# Reading an antibody interface on a stress-response A/B barrel protein

The target is a stress-response A/B barrel domain-containing protein from a Nitrospirota bacterium: MIRHIVLFKLKPNITKQEVEGLTKGLNGLKESIKQVRALTVEMDVGGTPSSCDLALDALFDNMADVKTYSESPAHIEIVKMVERLCESRMKIDYQIKDASL

The starting binder is an antibody Fv: VH: DVQLQESGPSLVKPSQTLSLTCSVTGDSISTKSWSWIRKFPGNRLEYMGYVSYEGYTVYNPSLKSRISITRDTSKNQYYLDLNSVTTEDTATYYCANNALEYWGQGTLVTVSA VL: DIVLTQSPATLSVTPGNSVSLSCRASQSVDNALHWYQQKSHESPRLLIKFTTSLESGIPSRFSGSGSGTDFTLSINSVETEDFGMYFCQQSSGMQDTFGGGTKLEIK

Folding the sequences together gives this model.
């Protein structure tokens, strides 16, 4: 299985309503895209200079499913929002043997 | 600071391919998605499409299979190719990030016999 | 396609007065409506994102309001540097679209 993690840094002066819209949109990908086995979006609680602002943690069967997810209309729409509200993002995709929930 | 600059021909003959380059400085093109937009005579803006940060493309259906957007991350450039142009493709062409926050200066391309 | 209709096409104003520019969408775009200024011989400049959020570096005399299908850009006490074209743009669908523009000119 593949674990897909994305770390986001928000732009300065982003409103609470904008953050809520972004997190709602990202969480909605689980319902919109069947290849997503699990997906969570969580805000950072550390608040240090090296901290990001939020993380997406998702699970897929394989890298082909990650590609299908990335090209889905729902994902394309949310990426537009991400690029308007986030200063940066970093991602990693890695192999795991078994997903324990 | 992110800066974008279009380059390419200012005159193209009908039926030829219009080819433009966008050079990006101040950011790596591999971390963002990048768009082409055009402005027709009469101030009508049209979103043409983009290449995503992952390398896939999304195109305006009105341009069908005539459009191609590609990138070269080693040069920090991305490209527009528009095939089989007509005089109706005469416009000012802009490159921009997909959030449409940073725009190039624009380049006028005239399609004329 | 989502059609954005801007009105009026031209708006004449004396500097110091306030104005409102209208953008109407053919279907709901939620809050995914953005405003741009374009002066002669310049590229478009983002003013407001997501209906109400003022872009960094944009004067506070600019503000946005509305929701769904009806949106307004307001300029409180217009300055001479504000004259030019104003466009709305939506990012709700697969294909972004622009309004036809409103020209703001000196009265």
């Amino acid at each position: 299985m593949i674990r897909h993690i994305v770390l986001f840094k928000l732009k300065p002066n982003i409103t609470k309503q904008e953050v809520e819209g972004l997190t709602k949109g990202l969480n909605g990908l689980k319902e919109s895209i069947k290849q997503v086995r699990a997906l969570t979006v969580e805000m950072d609680v550390g608040g240090t200079p090296s901290s990001c602002d939020l993380a997406l943690d998702a699970l897929f069967d394989n890298m082909a499913d990650v590609k299908t997810y990335s090209e889905s209309p729902a994902h394309i729409e949310i990426v537009k929002m991400v690029e308007r509200l986030c200063e940066s993002r970093m991602k990693i995709d890695y192999q795991i043997k078994d997903a324990s929930l | 600071d992110v800066q974008l600059q279009e380059s390419g021909p200012s005159l193209v003959k009908p039926s030829q391919t219009l080819s433009l380059t966008c050079s990006v400085t101040g950011d790596s093109i591999s971390t963002k998605s990048w768009s082409w937009i055009r402005k027709f005579p009469g101030n009508r803006l049209e979103y043409m499409g983009y290449v995503s940060y992952e390398g896939y493309t999304v195109y305006n259906p009105s341009l069908k299979s005539r459009i191609s957007i590609t990138r070269d991350t080693s040069k920090n450039q991305y490209y527009l190719d528009l095939n089989s142009v007509t005089t109706e493709d005469t416009a000012t062409y802009y490159c921009a990030n997909n959030a449409l926050e940073y725009w190039g200066q624009g380049t006028l391309v005239t399609v004329s016999a | 396609d989502i059609v954005l209709t801007q009105s009026p096409a031209t708006l004449s104003v004396t500097p110091g007065n306030s104005v409102s520019l209208s953008c109407r969408a053919s279907q709901s775009v939620d809050n995914a409506l953005h405003w741009y200024q374009q002066k002669s011989h310049e590229s478009p400049r983002l003013l407001i994102k997501f209906t109400t959020s003022l872009e960094s570096g944009i004067p506070s005399r600019f503000s946005g309001s509305g929701s769904g299908t009806d949106f307004t850009l307001s300029i409180n006490s217009v300055e001479t540097e504000d004259f030019g074209m104003y466009f709305c743009q939506q990012s709700s669908g697969m294909q972004d679209t622009f309004g036809g523009g409103t020209k703001l000119e000196i009265k």

The site centers on a helical stretch of the target from Ser70 to Leu85, where Ile76, Val79 and Met81 lie among the charged Glu77, Lys80, Glu83 and Arg84. Strand residues Glu87, Arg89 and Lys91 border it, as do Lys11 and Glu18 from earlier in the chain.

Binder residues are marked HC (heavy chain) or LC (light chain) and numbered sequentially along each chain; unmarked residues belong to the target. Each mutant is built on and compared with the reference, the best design so far. All structures and binding effects here are model predictions, and experiments might show something different.

## The HC loops facing Glu83 and Lys91

The first mutant combines HC Ser33 to Arg, in CDR-H1, with LC Asp96 to Trp, in CDR-L3. The serine hydrogen-bonds to Glu83 through backbone and side chain, and the aspartate forms a salt bridge with Lys80. Together the substitutions are predicted to destabilize the complex severely. No reliable pose emerges, perhaps because both put bulk where short polar groups fit.

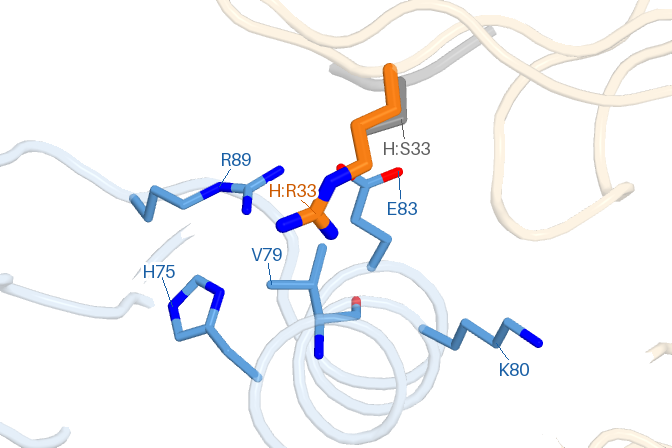
HC Ser33 to Arg, overlaid on the reference pose near Val79, Lys80 and Glu83, with the old side chain gray, the new one orange and target residues blue. Each close-up shows one of several predicted models, with close polar atoms joined by dashes; the description keeps to bonds found in a majority of the models.

Next, HC Ser33 to Arg is tested alone, again replacing the partner of Glu83. Predicted binding deteriorates sharply, with no dependable pose, so this substitution is damaging by itself. Arginine complements glutamate in charge, but is probably too long for this space.

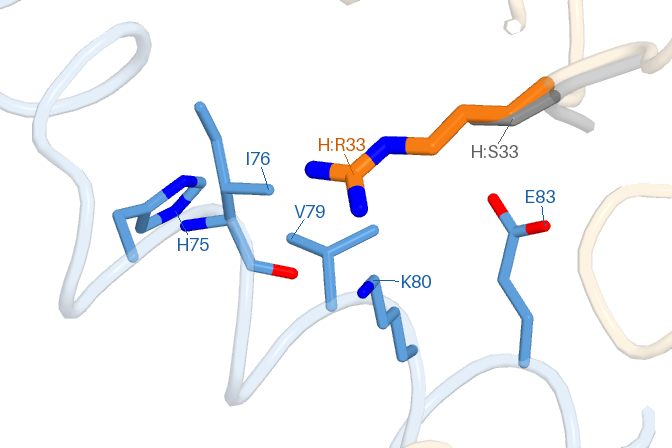
HC Ser33 to Arg, overlaid on the reference pose beside Ile76, Val79, Lys80 and Glu83.

HC Glu54 to Gln comes with LC Ser91 to Ile. The CDR-H2 glutamate hydrogen-bonds to Ser70 and pairs with Lys91, while the CDR-L3 serine grazes Lys80 and Arg84. This mutant is expected to bind far more loosely, and its placement is uncertain. Glutamine lacks the charge for a salt bridge, though crowding by isoleucine could also be responsible.

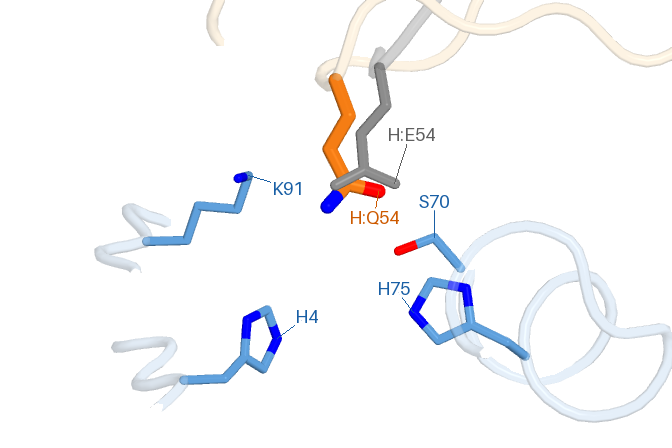
HC Glu54 to Gln, with Ser70, His75 and Lys91.

## The middle of the helix

HC Asn98 to Leu changes a CDR-H3 residue that only brushes Lys80, Glu83 and Arg84. Carrying it, the binder is predicted to bind better, and this mutant becomes the reference. Leucine packs against Val79, Lys80 and Glu83. Charged residues have hydrocarbon stems, which a nonpolar side chain can cover, and that likely explains the gain.

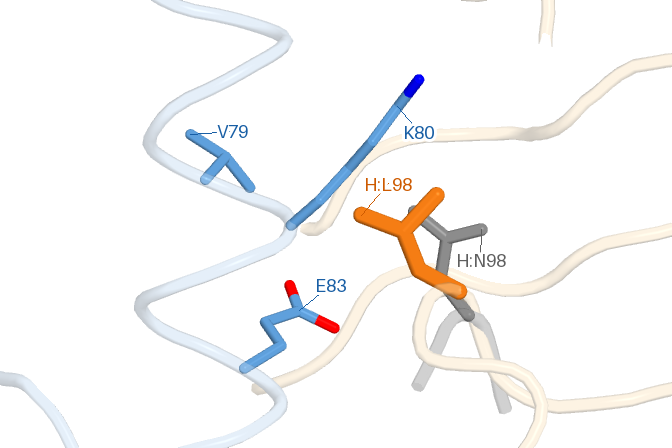
HC Asn98 to Leu, with Val79, Lys80 and Glu83.

The next mutant takes HC Tyr56 to Ser, HC Leu98 to Asn and LC Ser91 to Asn. The CDR-H2 tyrosine lies against Ser70 and Glu71 and hydrogen-bonds to the Ser70 backbone; the leucine covers Val79, Lys80 and Glu83; the serine skims Glu77 and Lys80. Its computed binding is judged far worse. HC Ser56 makes no lasting contact, both asparagines pack only on Lys80, and LC Gly93 loses its backbone hydrogen bond to that lysine. Reduced packing is a plausible cause.

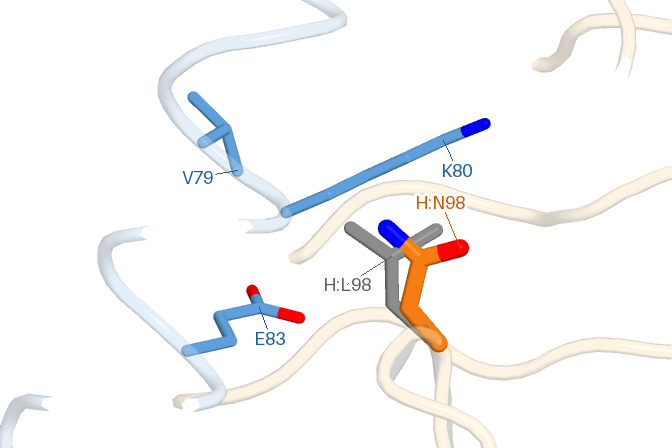
HC Leu98 to Asn, with Val79, Lys80 and Glu83.

LC Ser92 to Ala alters a CDR-L3 residue in marginal contact with Glu77. The substitution leaves the modelled stability of the complex about unchanged, and is not kept. Alanine is just as marginal, suggesting that the hydroxyl contributes little.

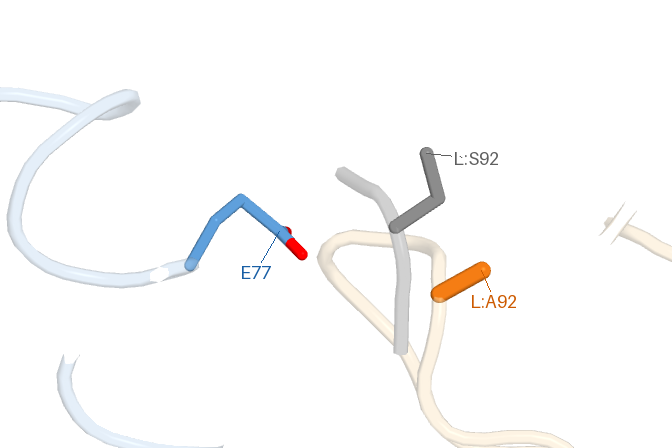
LC Ser92 to Ala, beside Glu77.

## The strand edge and the flanks of the helix

HC Lys32 to Ile, HC Tyr53 to Asn and LC Gly93 to Ala arrive together. In the reference, the CDR-H1 lysine hydrogen-bonds to the Glu87 backbone, the CDR-H2 tyrosine rests on Val79 and Arg89, and the glycine backbone bonds to Lys80. Predicted binding declines. Isoleucine packs on Glu83, asparagine hydrogen-bonds to Arg89 and alanine keeps the Lys80 bond, but HC Tyr56 loses its Ser70 bond and Glu71 contact. The new contacts apparently fail to repay those given up.

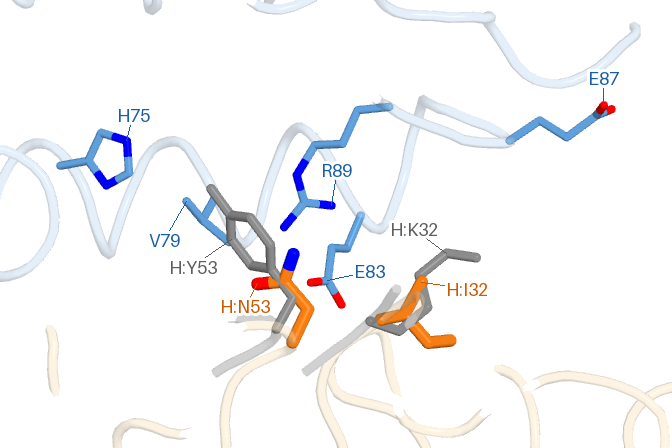
HC Tyr53 to Asn and HC Lys32 to Ile, with Val79, Glu83, Glu87 and Arg89.

Another mutant joins HC Ala99 to Met, LC Ser53 to Pro and LC Ser92 to Tyr. The CDR-H3 alanine packs on Arg84 and bonds to it through its backbone, LC Ser53 in CDR-L2 hydrogen-bonds to Glu18, and LC Ser92 grazes Glu77. The mutant is predicted to hold the target much more loosely, and has no trustworthy pose. Methionine may crowd Arg84, or proline may distort its loop; the effects cannot be separated.

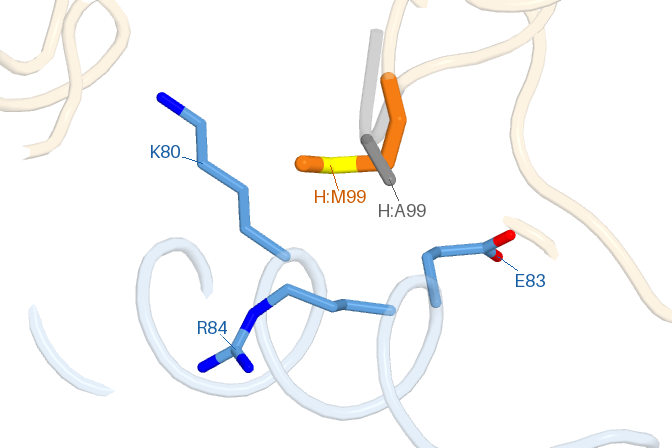
HC Ala99 to Met, with Lys80, Glu83 and Arg84.

HC Glu54 to Tyr, LC Phe50 to Trp and LC Ser91 to Tyr all introduce larger, aromatic side chains. The glutamate engages Ser70 and Lys91, the CDR-L2 phenylalanine packs on Met81 and Arg84, and the serine lightly touches Glu77 and Lys80. With these substitutions, the binder is expected to bind far worse, and its pose is unresolved. Added bulk and the loss of the charge facing Lys91 are both possible causes.

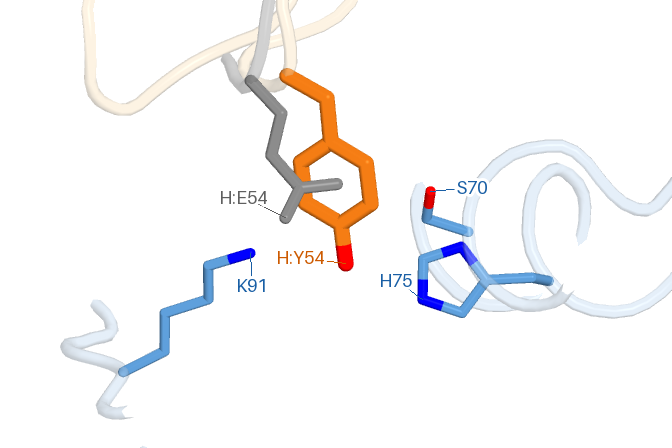
HC Glu54 to Tyr, with Ser70, His75 and Lys91.

## Along the helix from Ser70 to Lys80

LC Asp96 to Tyr replaces the salt-bridge partner of Lys80 and nothing else. Computed binding is judged far worse than the reference's. Tyrosine still packs on Lys80, but a neutral ring seems a poor replacement for a carboxylate at the lysine's charged tip.

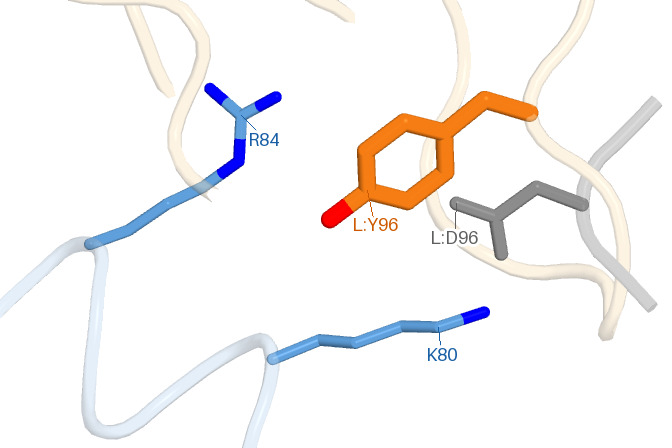
LC Asp96 to Tyr, with Lys80 and Arg84.

HC Tyr53 to Met exchanges the ring on Val79 and Arg89 for a flexible chain. The complex is predicted to be about as stable as before, and the tyrosine stays. Methionine packs on Arg89 alone, so an aromatic ring appears dispensable here.

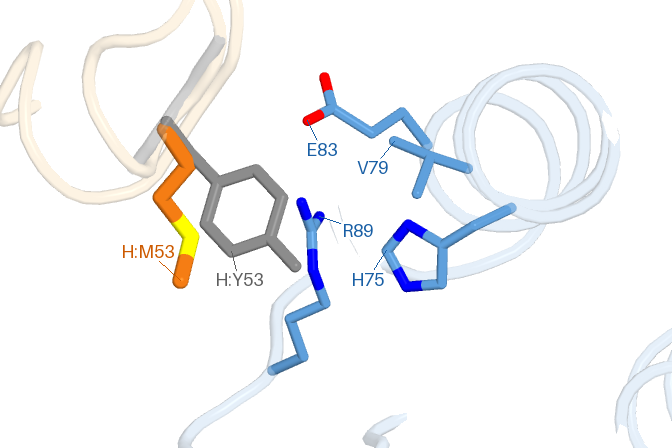
HC Tyr53 to Met, with Val79, Glu83 and Arg89.

HC Tyr50 to Ile is paired with HC Leu98 to His. The CDR-H2 tyrosine packs on Ile76, and the leucine on Val79, Lys80 and Glu83. Modelled binding falls off steeply. Isoleucine has no stable contact, while histidine lies against Ile76, Val79 and Lys80. Hydrogen bonds also vanish from HC Tyr56 to Ser70, LC Ser53 to Glu18 and LC Gln89 to Arg84, suggesting a shift across the interface.

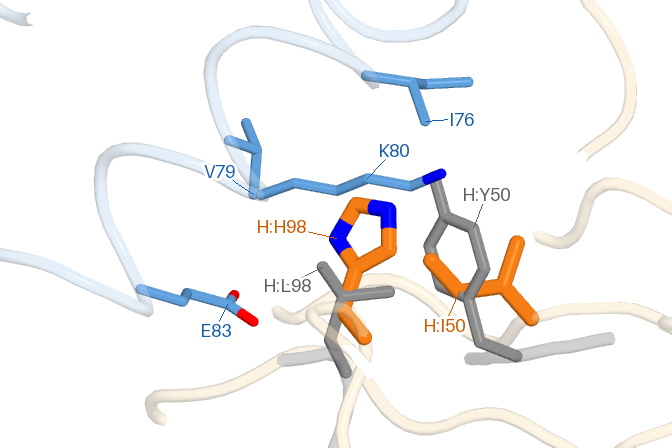
HC Leu98 to His and HC Tyr50 to Ile, with Ile76, Val79, Lys80 and Glu83.

LC Ser92 to Phe places a large ring at the position that skims Glu77. This mutant is expected to bind about as tightly as the reference, and is set aside. Phenylalanine hardly reaches Glu77 either, so size alone seems to offer nothing.

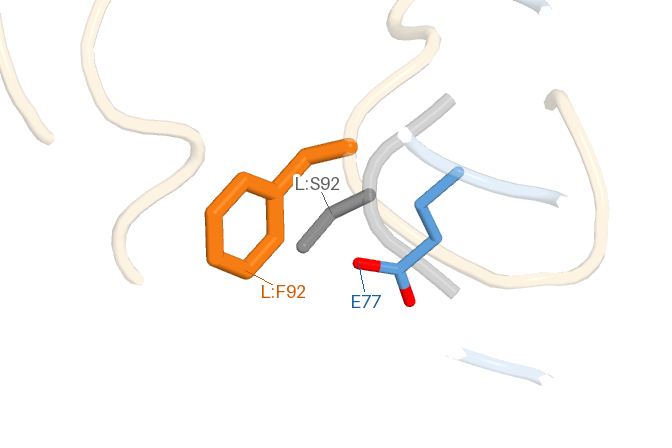
LC Ser92 to Phe, beside Glu77.

The following mutant has HC Tyr56 to Phe, LC Ser92 to Lys and LC Met94 to Leu. The tyrosine packs on Ser70 and Glu71 and bonds to the Ser70 backbone, the serine brushes Glu77, and the CDR-L3 methionine covers Pro73 and Ile76. Carrying all three, the binder is predicted to bind better and becomes the reference.

Phenylalanine gives up the hydrogen bond but extends its packing to Ile76. Lysine packs on Glu77 and forms a salt bridge with it. Leucine still covers Pro73 and Ile76, and its backbone bonds to Lys80. The charge pair is an attractive explanation, since neither alanine nor phenylalanine helps at LC position 92, but no mutant isolates it.

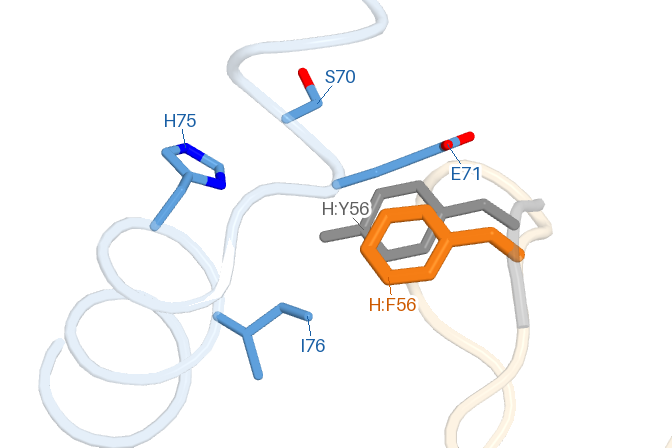
HC Tyr56 to Phe, with Ser70, Glu71 and Ile76.

## Lys11, Glu18 and the periphery

HC Glu101 to Asp shortens the CDR-H3 partner of Lys11, while LC Ser53 to Leu replaces the residue hydrogen-bonded to Glu18. Computed binding is judged better, and both substitutions enter the reference. Aspartate keeps the salt bridge, and leucine packs on Glu18. However, Arg84 loses its hydrogen bonds to the HC Ala99 backbone and LC Gln89, and framework residue LC Lys49 comes near the like-charged Lys11. The new packing may help, but the contacts do not fully explain the gain.

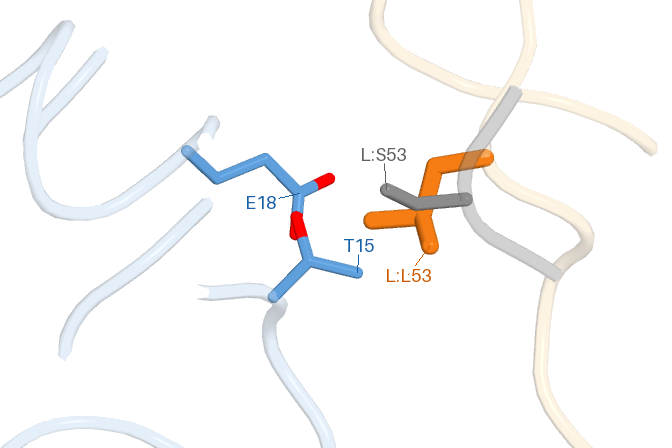
LC Ser53 to Leu, with Thr15 and Glu18.

HC Leu100 to Ser is combined with LC Gly93 to Leu. The CDR-H3 leucine just touches Arg84, and the glycine backbone bonds to Lys80. The pair is predicted to destabilize the complex greatly. Serine grazes Lys11, and the new leucine retains the Lys80 bond. HC Ala99 gains contacts with Lys11 and Glu83, and LC His34 bonds to Arg84, but HC Leu98 leaves Lys80 and Glu83, and HC Lys32 releases Glu87. These changes suggest that the loops rearrange at the cost of central packing.

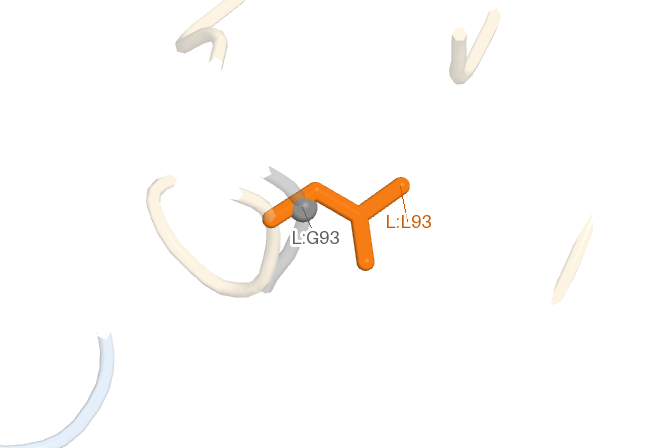
LC Gly93 to Leu, with no target residue near enough to be drawn.

HC Val58 to Ala, LC Leu53 to Ala and LC Gly93 to Leu change a CDR-H2 residue brushing Ile76, the residue packed on Glu18 and the glycine bonded to Lys80. Predicted binding deteriorates markedly. HC Ala58 has no persistent contact, LC Ala53 scarcely reaches Glu18, and LC Leu93 only skims Glu77. HC Tyr50 gains packing on Ile76 and LC Asp30 moves away from the like-charged Glu77, yet the HC Lys32 bond to Glu87 and the LC Lys92 packing on Glu77 disappear. Leucine at LC position 93 is suspect in both mutants that carry it, though it is never tested alone.

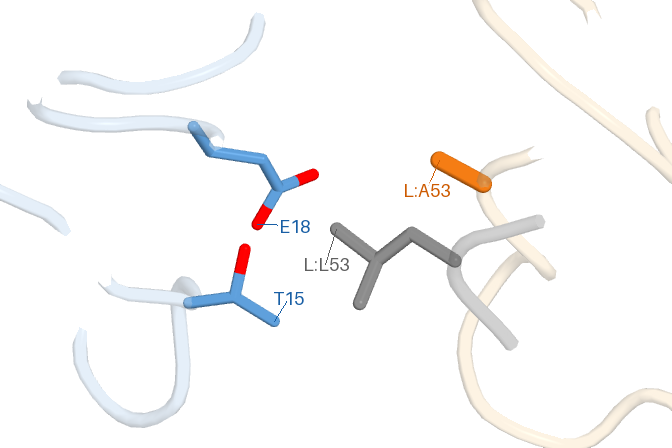
LC Leu53 to Ala, with Thr15 and Glu18.

## The whole interface

The best design overall is the standing reference: VH: DVQLQESGPSLVKPSQTLSLTCSVTGDSISTKSWSWIRKFPGNRLEYMGYVSYEGFTVYNPSLKSRISITRDTSKNQYYLDLNSVTTEDTATYYCANLALDYWGQGTLVTVSA VL: DIVLTQSPATLSVTPGNSVSLSCRASQSVDNALHWYQQKSHESPRLLIKFTTLLESGIPSRFSGSGSGTDFTLSINSVETEDFGMYFCQQSKGLQDTFGGGTKLEIK

It carries HC Tyr56 to Phe, HC Asn98 to Leu, HC Glu101 to Asp, LC Ser53 to Leu, LC Ser92 to Lys and LC Met94 to Leu. It is predicted to bind far better than the starting antibody, with a confidently modelled interface.

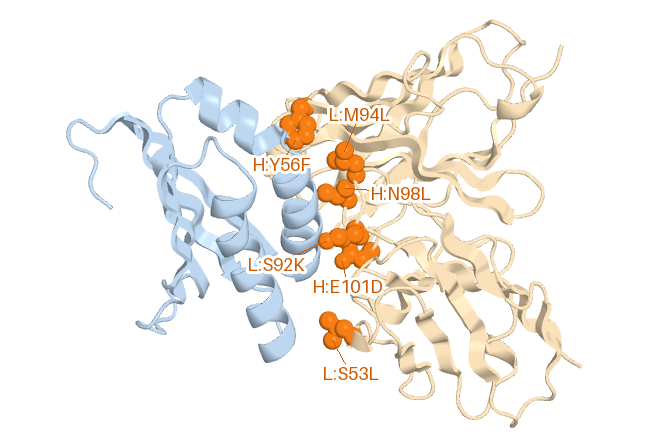
The final complex, with the target pale blue, the binder pale orange and side chains that differ from the start as orange spheres.

The predictions favor nonpolar cover along the target's helix, framed by complementary charges. Leucine at HC position 98, over Lys80 and Glu83, is the only gain traced to a single substitution. HC Phe56 and LC Leu94 cover the region around Ile76, LC Phe50 covers Met81, Arg84 and Leu85, and LC Leu53 rests on Glu18. Against Arg89, HC position 53 accepts tyrosine or methionine.

Among polar contacts, the strongest evidence supports a small hydrogen-bonding residue at HC position 33 for Glu83, and an acid at LC position 96 for Lys80. The favored design also has acids at HC positions 54 and 101 for Lys91 and Lys11, and lysines at LC position 92 for Glu77 and HC position 32 for the Glu87 backbone.

The predictions argue against arginine at HC position 33 and against trading LC Asp96 for an aromatic ring. More tentatively, since these substitutions appear only in combinations, they discourage enlarging LC Ser91, LC Gly93 or HC Ala99, neutralizing HC Glu54, and shrinking the rings at HC positions 50 and 56.